The binder covers an exposed β-strand edge of the preprotein translocase subunit SecB from the Rhizobium/Agrobacterium group, together with a neighbouring proline-rich loop. In the starting design, a 63-residue minibinder, the third strand pairs with that edge and the helix lies against the loop. Every structure and binding outcome described here is computed rather than measured.

Target sequence: MMAKARKRQTNPQELSDEAKLYNQVVACAELGNIQLIHINFDVQPRYFLEEPDDEEQANLGYEISVDETHYDPGEGMAACMMSFDVSAGDSQGAALQCKAKYAVSYRIGEVCNEQAVETFLRRVGVFACYPYFRGLFAQIDWAANTHLPPLPIHKESRGKKSFPGEADSEQATLADA

Starting binder sequence: MFSFAERLLINEGFDFIFAFLQTDENEAYFEIEYDGYIYEFTAYIDDDGSRYRLFVRRTKASN

Folding the sequences together gives this model.
Amino acid sequence: MMAKARKRQTNPQELSDEAKLYNQVVACAELGNIQLIHINFDVQPRYFLEEPDDEEQANLGYEISVDETHYDPGEGMAACMMSFDVSAGDSQGAALQCKAKYAVSYRIGEVCNEQAVETFLRRVGVFACYPYFRGLFAQIDWAANTHLPPLPIHKESRGKKSFPGEADSEQATLADA
Amino acid sequence: MFSFAERLLINEGFDFIFAFLQTDENEAYFEIEYDGYIYEFTAYIDDDGSRYRLFVRRTKASN
């Protein structure tokens, strides 16, 4: 099953109280700093062996963790730690591991609900920090000649929310083509 | 090591499965058969959104 339908009510109250509190954070939060505080890259020589077996499996995985969230309303500051882990290997286990940790901080311009700030850090903080790690990982992968797939691009809804009308509108009004 | 074609396939597979990670289940899954191999993709996110995991396993197709 690819995805399950969400039973989101579209009643007269268009936003829940949770959503209103979250939107307050989004409106007043500004990224402060993204600081790499730990990086480790370890590749074993067997990763480079070029003799695949018909029964040989290959594994690739990555994990993003958000932890140690903190909100100080008096100082108007929120922060978290973000960890990235990329591993690649075979039936014998991991032959390559890349681990990184970032400290991410935001200035919060108004006093906000603590849970809403935490949710913001987990969602928006990940989007802010991920491109930093993706760039770092791509450079390490290139330098080590490990030929790993690029980390996925987190696709924002570029035109998705305007997608149906945009396509028809463009075709109907296009005079330059 | 992964070929250029495999890297593109895996990148697209991760993008695809990641879009479905927000299910009521804590895992999403699909697989693709390509060039004699099966590529099994899994994705996981925990209940509070504190951990995201994407994984692919390549194995030789049985036939």

Each variant is built on the incumbent, the best design so far, and compared with it. Mutations always refer to the binder.

Arg53→Leu with Arg58→Gln in the binder's third strand greatly weakens predicted binding. In the incumbent, Arg53 forms a salt bridge with target Glu63, and Arg58 pairs its backbone with target Ala58. The variant cannot be placed reliably on the target, so the damage cannot be traced to either mutation.

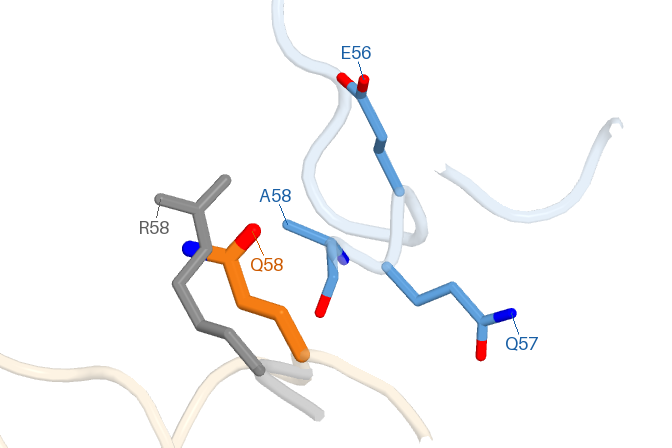
Arg58→Gln, overlaid on the incumbent's pose near target Glu56, Gln57 and Ala58, with the old side chain gray, the new one orange and target residues blue. The close-ups each come from a single predicted structure, whose polar contacts are dashed; a bond that most other predictions lack is treated as absent in the text.

In terms of predicted binding, Asp24→Thr and Tyr52→Leu leave the binder on par with the incumbent, which is retained. Loop residue 24 gives up a marginal contact with target Lys4. Although the pose shifts, Leu52 keeps the backbone hydrogen bond and packing with target Ile64, suggesting that this strand position can do without an aromatic ring.

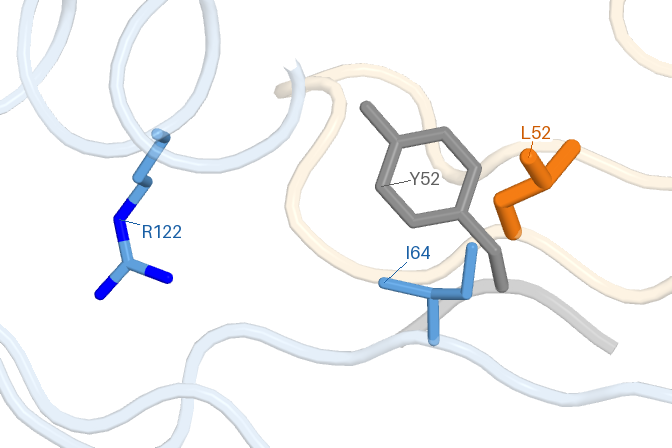
Tyr52→Leu beside target Ile64 and Arg122.

The modelled affinity conferred by Asp15→Ser and Gln22→Asp exceeds that of the incumbent, and both helix mutations are carried forward. Residue 15 still only grazes target Pro152 and Ile153, while residue 22 trades a hydrogen bond with target Arg6 for a faint contact with target Gly159. The binder repositions, but these contacts do not explain the gain.

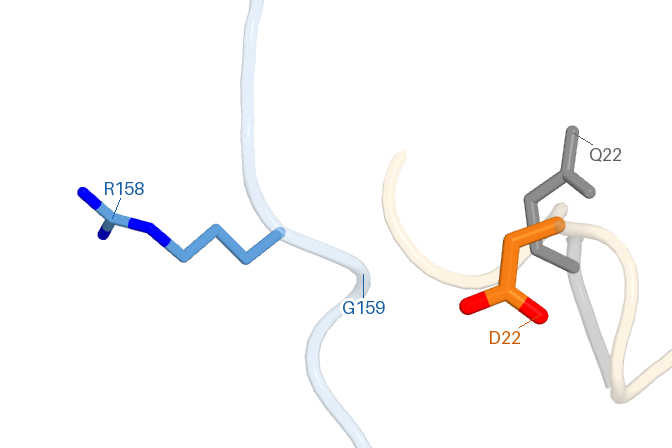
Gln22→Asp near target Arg158 and Gly159, with the old binder overlaid on the new pose.

With Ile10→Thr, Ala19→Tyr, Tyr29→Phe and Val56→Ala, the computed interaction is severely undermined, and no dependable pose emerges. Ile10 in the helix had packed against target Pro149, and Val56 in the pairing strand against target Leu60, whereas the other two made little or no contact. Reduced hydrophobic packing is a plausible cause, though no mutation is isolated.

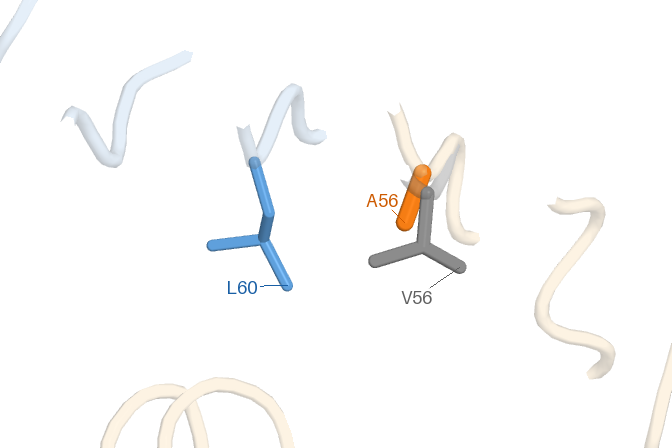
Val56→Ala beside target Leu60.

Incorporating Asn11→Glu, Thr23→Asp, Ile45→Arg and Leu54→Phe is expected to boost affinity, and this variant becomes the incumbent. In the helix, Asp23 gains a salt bridge with target Arg158, while Glu11 rests on target Pro150 without the former hydrogen bond. Arg45 makes no stable contact. Phe54 preserves strand pairing and packing with target Tyr62, whose ring may suit an aromatic partner. Binder Met1 also reaches target Phe48, but the credit cannot be divided among the mutations.

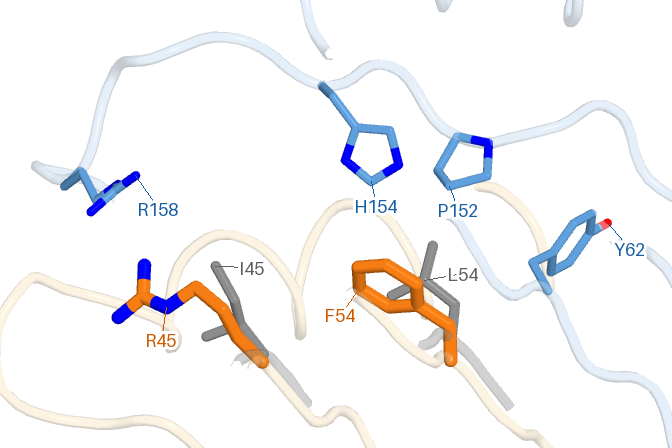
Leu54→Phe and Ile45→Arg, with target Tyr62, Pro152, His154 and Arg158.

Combining Leu8→Ala, Leu21→Gln, Gly49→Pro and Phe54→Asn sharply weakens predicted binding and leaves the pose unresolved. Asparagine offers little of the nonpolar surface that Phe54 presented to target Tyr62. The two helix leucines had no lasting target contact but may support the fold, and proline could strain the loop near target Arg122.

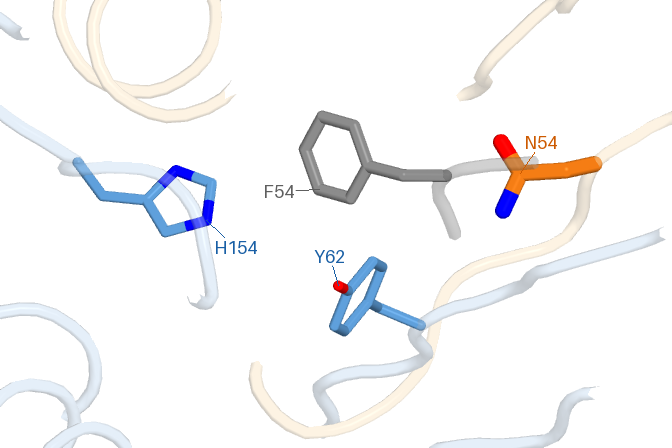
Phe54→Asn, overlaid on the incumbent's pose near target Tyr62 and His154.

For modelled binding, Arg7→Lys, Phe20→Met and Arg53→Ala make the binder far inferior to the incumbent, with no credible placement. Arg7 had lain along target His147, Leu148 and Pro149, Phe20 against target Lys161, and Arg53 against target Glu63. Lysine keeps the charge but lacks arginine's flat guanidinium group, which may matter, as may either accompanying mutation.

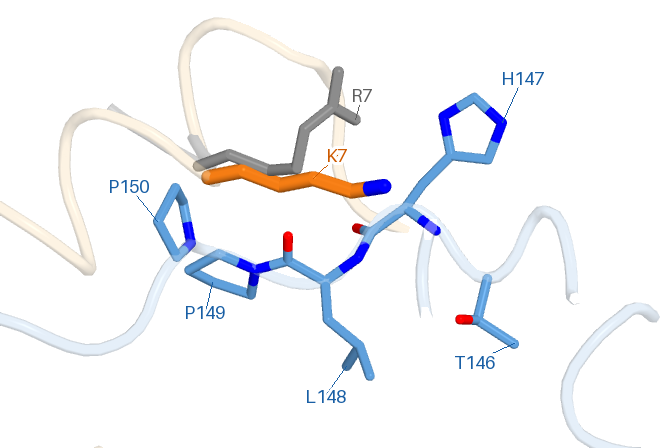
Arg7→Lys, overlaid on the incumbent's pose along target Thr146 to Pro150.

The predicted affinity conferred by Glu11→Phe, Phe20→Tyr and Phe54→Glu trails far behind that of the incumbent. The original residues packed against target Pro150, Lys161 and Tyr62, respectively, and their replacements cannot be located with confidence. Burying a carboxylate at position 54 would probably be costly.

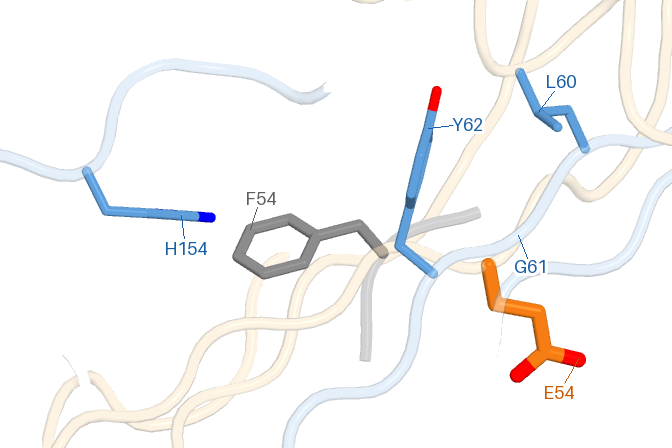
Phe54→Glu, overlaid on the incumbent's pose near target Leu60, Gly61, Tyr62 and His154.

With Glu11→Gln, Phe54→Glu and Arg57→Gln, the modelled interaction is badly undermined and lacks a trustworthy pose. The change at helix position 11 is conservative, and Arg57 only brushed target Ala58 and Asn59. Suspicion therefore falls on the loss of Phe54 against target Tyr62, although that mutation is not tested alone.

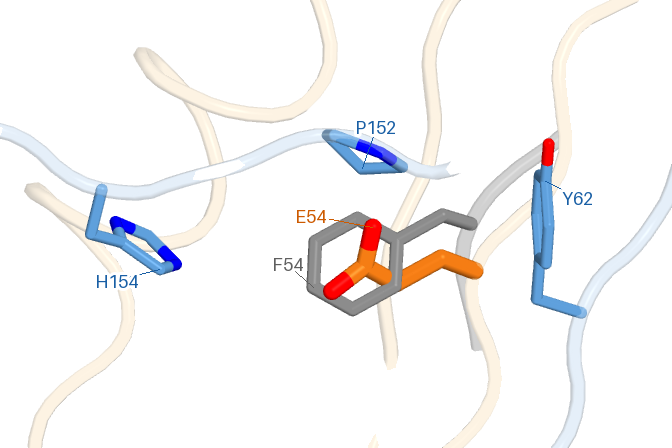
Phe54→Glu with target Tyr62, Pro152 and His154.

Incorporating Glu11→Val, Phe30→Leu and Tyr52→Phe is predicted to reduce affinity. Val11 extends its packing to target Pro149, and Phe52 reaches target Val126 while keeping its strand pairing. In the first strand, however, Leu30 loses the contact that Phe30 made with target Phe163, and losing this aromatic pair may outweigh the additions.

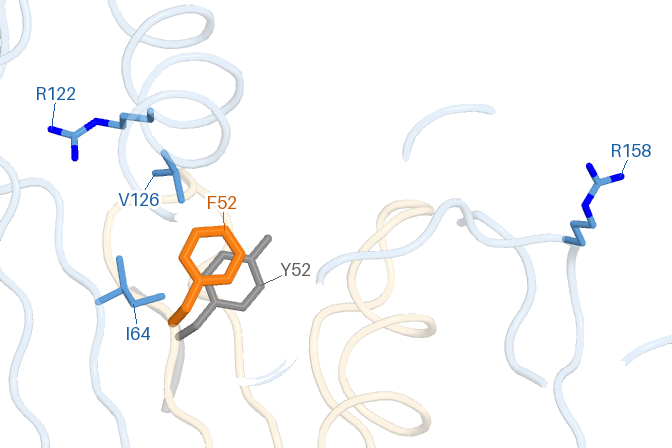
Tyr52→Phe with target Ile64, Arg122, Val126 and Arg158.

Met1→Gly with Phe20→Glu greatly weakens computed binding, and the complex has no well-defined arrangement. Glycine removes the terminal side chain that nestled against target Tyr47, Phe48 and His147, while glutamate replaces the helix ring that lay on target Lys161. Either loss of nonpolar surface could be responsible.

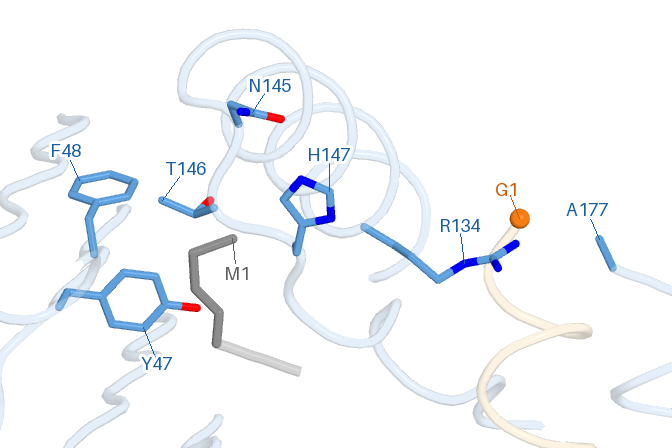
Met1→Gly, overlaid on the incumbent's pose near target residues including Tyr47, Phe48 and His147.

In terms of predicted binding, Phe16→His, Arg53→Asn and Arg58→Ile make the binder superior to the incumbent, and all three are kept. In the helix, His16 retains packing with target Phe163 and adds hydrogen bonds to target Glu166 and the backbone of target Lys161, which a phenyl ring cannot form. Ile58 extends backbone pairing to target Gln57, consistent with the preference of β-branched residues for strands, while Asn53 only skims target Tyr62 and Glu63. Binder Met1 also gains a backbone hydrogen bond with target Tyr47. The improvement belongs to the set as a whole.

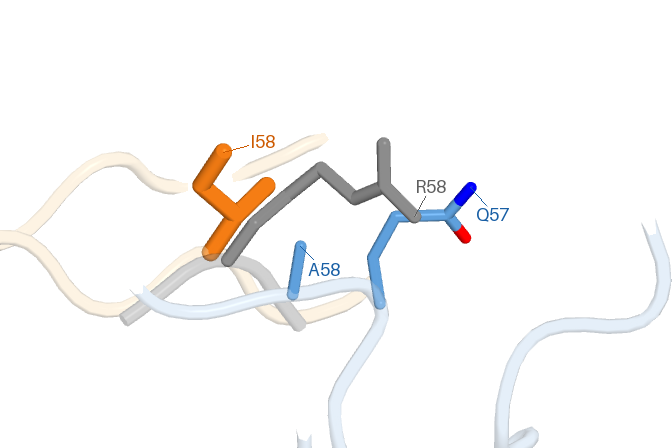
Arg58→Ile beside target Gln57 and Ala58.

The computed affinity conferred by Phe2→Met, Phe20→Val and Phe55→Met trails that of the incumbent. Near the N-terminus, Met2 holds target Pro149 but releases target Ala58 and Leu148. Strand residue 55 moves from target Asn59 and Leu60 to Gly61, and Val20 has no persistent contact. New polar contacts with target Arg122 and Glu63 apparently fail to offset the lost packing.

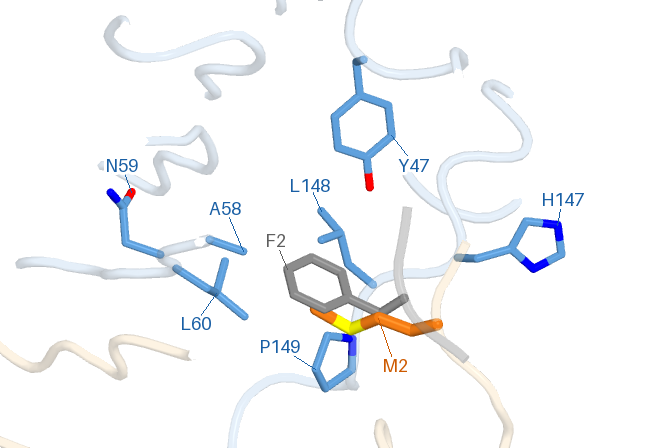
Phe2→Met among target residues including Ala58, Leu148 and Pro149.

With Phe2→Leu, Glu25→Asp, Arg51→Met and Val56→Phe, the predicted interaction is heavily undermined. Leu2 likewise keeps only target Pro149, Met51 forfeits the salt bridge with target Glu63, and loop residue 25 stays off the interface. Phe56 still meets target Leu60, but its bulk may contribute to a shifted pose in which binder Met1 and Arg7 both lose contacts.

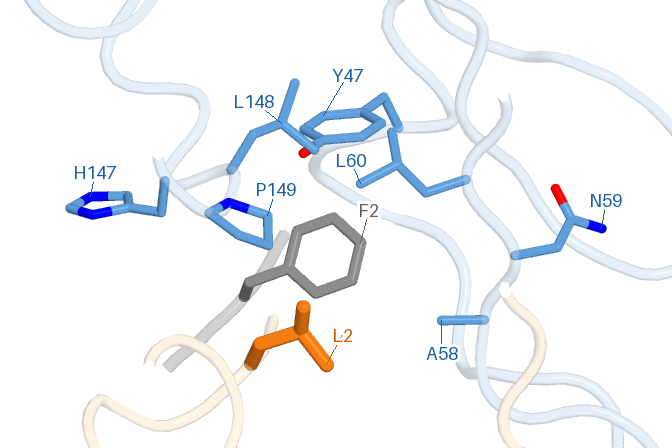
Phe2→Leu among target residues including Ala58, Leu148 and Pro149.

Incorporating Arg7→Asp, Phe18→Trp, Arg51→Met and Arg57→Ala is expected to reduce affinity drastically, and no reliable complex results. The strand mutations remove the partners of target Glu63 and Glu56 in salt bridges. In the helix, aspartate is probably too short to span target His147 to Pro149, and tryptophan may crowd the site Phe18 occupied against target Phe127 and His154.

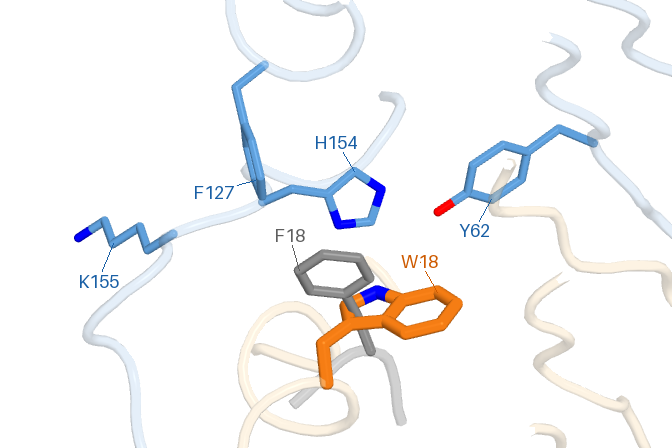
Phe18→Trp, overlaid on the incumbent's pose near target Tyr62, Phe127, His154 and Lys155.

Combining Ser15→Ala, Phe20→Asp and Phe30→Trp strongly weakens modelled binding. The pose moves and none of the new residues holds a steady contact, whereas Phe30 had packed against target Glu166 and the other two had lightly touched the target. These modest losses hardly explain so large a drop, and disturbed packing within the binder is one possibility.

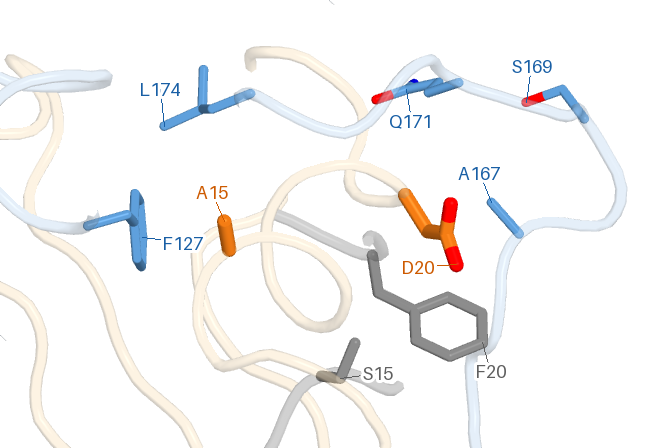
Phe20→Asp and Ser15→Ala, with target Phe127, Ala167, Ser169, Gln171 and Leu174 and the old binder overlaid on the new pose.

The best design overall is the variant that introduces His16, Asn53 and Ile58, and its predicted binding is far better than that of the start. It also inherits Asn11→Glu, Asp15→Ser, Gln22→Asp, Thr23→Asp, Ile45→Arg and Leu54→Phe.

Final binder sequence: MFSFAERLLIEEGFSHIFAFLDDDENEAYFEIEYDGYIYEFTAYRDDDGSRYNFFVRITKASN

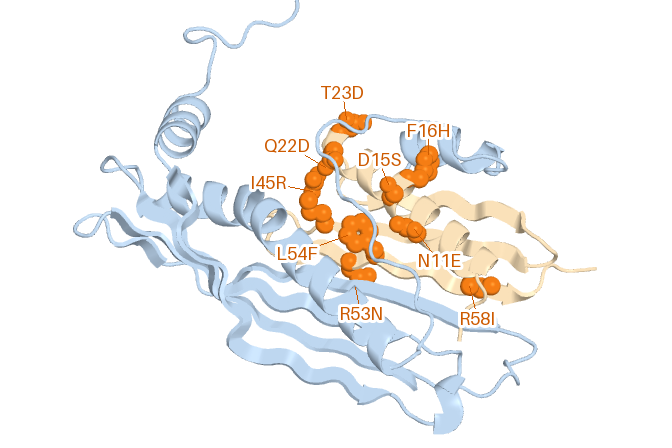
The final complex, with the target pale blue, the binder pale orange and side chains that differ from the start as orange spheres.

The predictions favor a binder whose strand pairs along target Gln57 to Val66. That strand presents a large hydrophobic residue at position 54 to target Tyr62, valine at 56 to target Leu60, and arginines at 51 and 57 to target Glu63 and Glu56. Positions 52, 53 and 58 accept some substitution. Binder Met1, Phe2, Arg7, Ile10, Phe14 and Phe18 cover the target loop from His147 to His154, mostly with nonpolar surface, while a hydrogen-bonding ring at 16 and phenylalanine at 30 suit the region around target Phe163 and Glu166.

The predictions disfavor polar or charged residues at binder position 54, trimmed side chains at 1, 2, 7 and 10, removal of the arginines at 51 and 57, and replacement of Phe20, Phe30 or Val56. Because every variant combines mutations, each of these preferences remains an inference.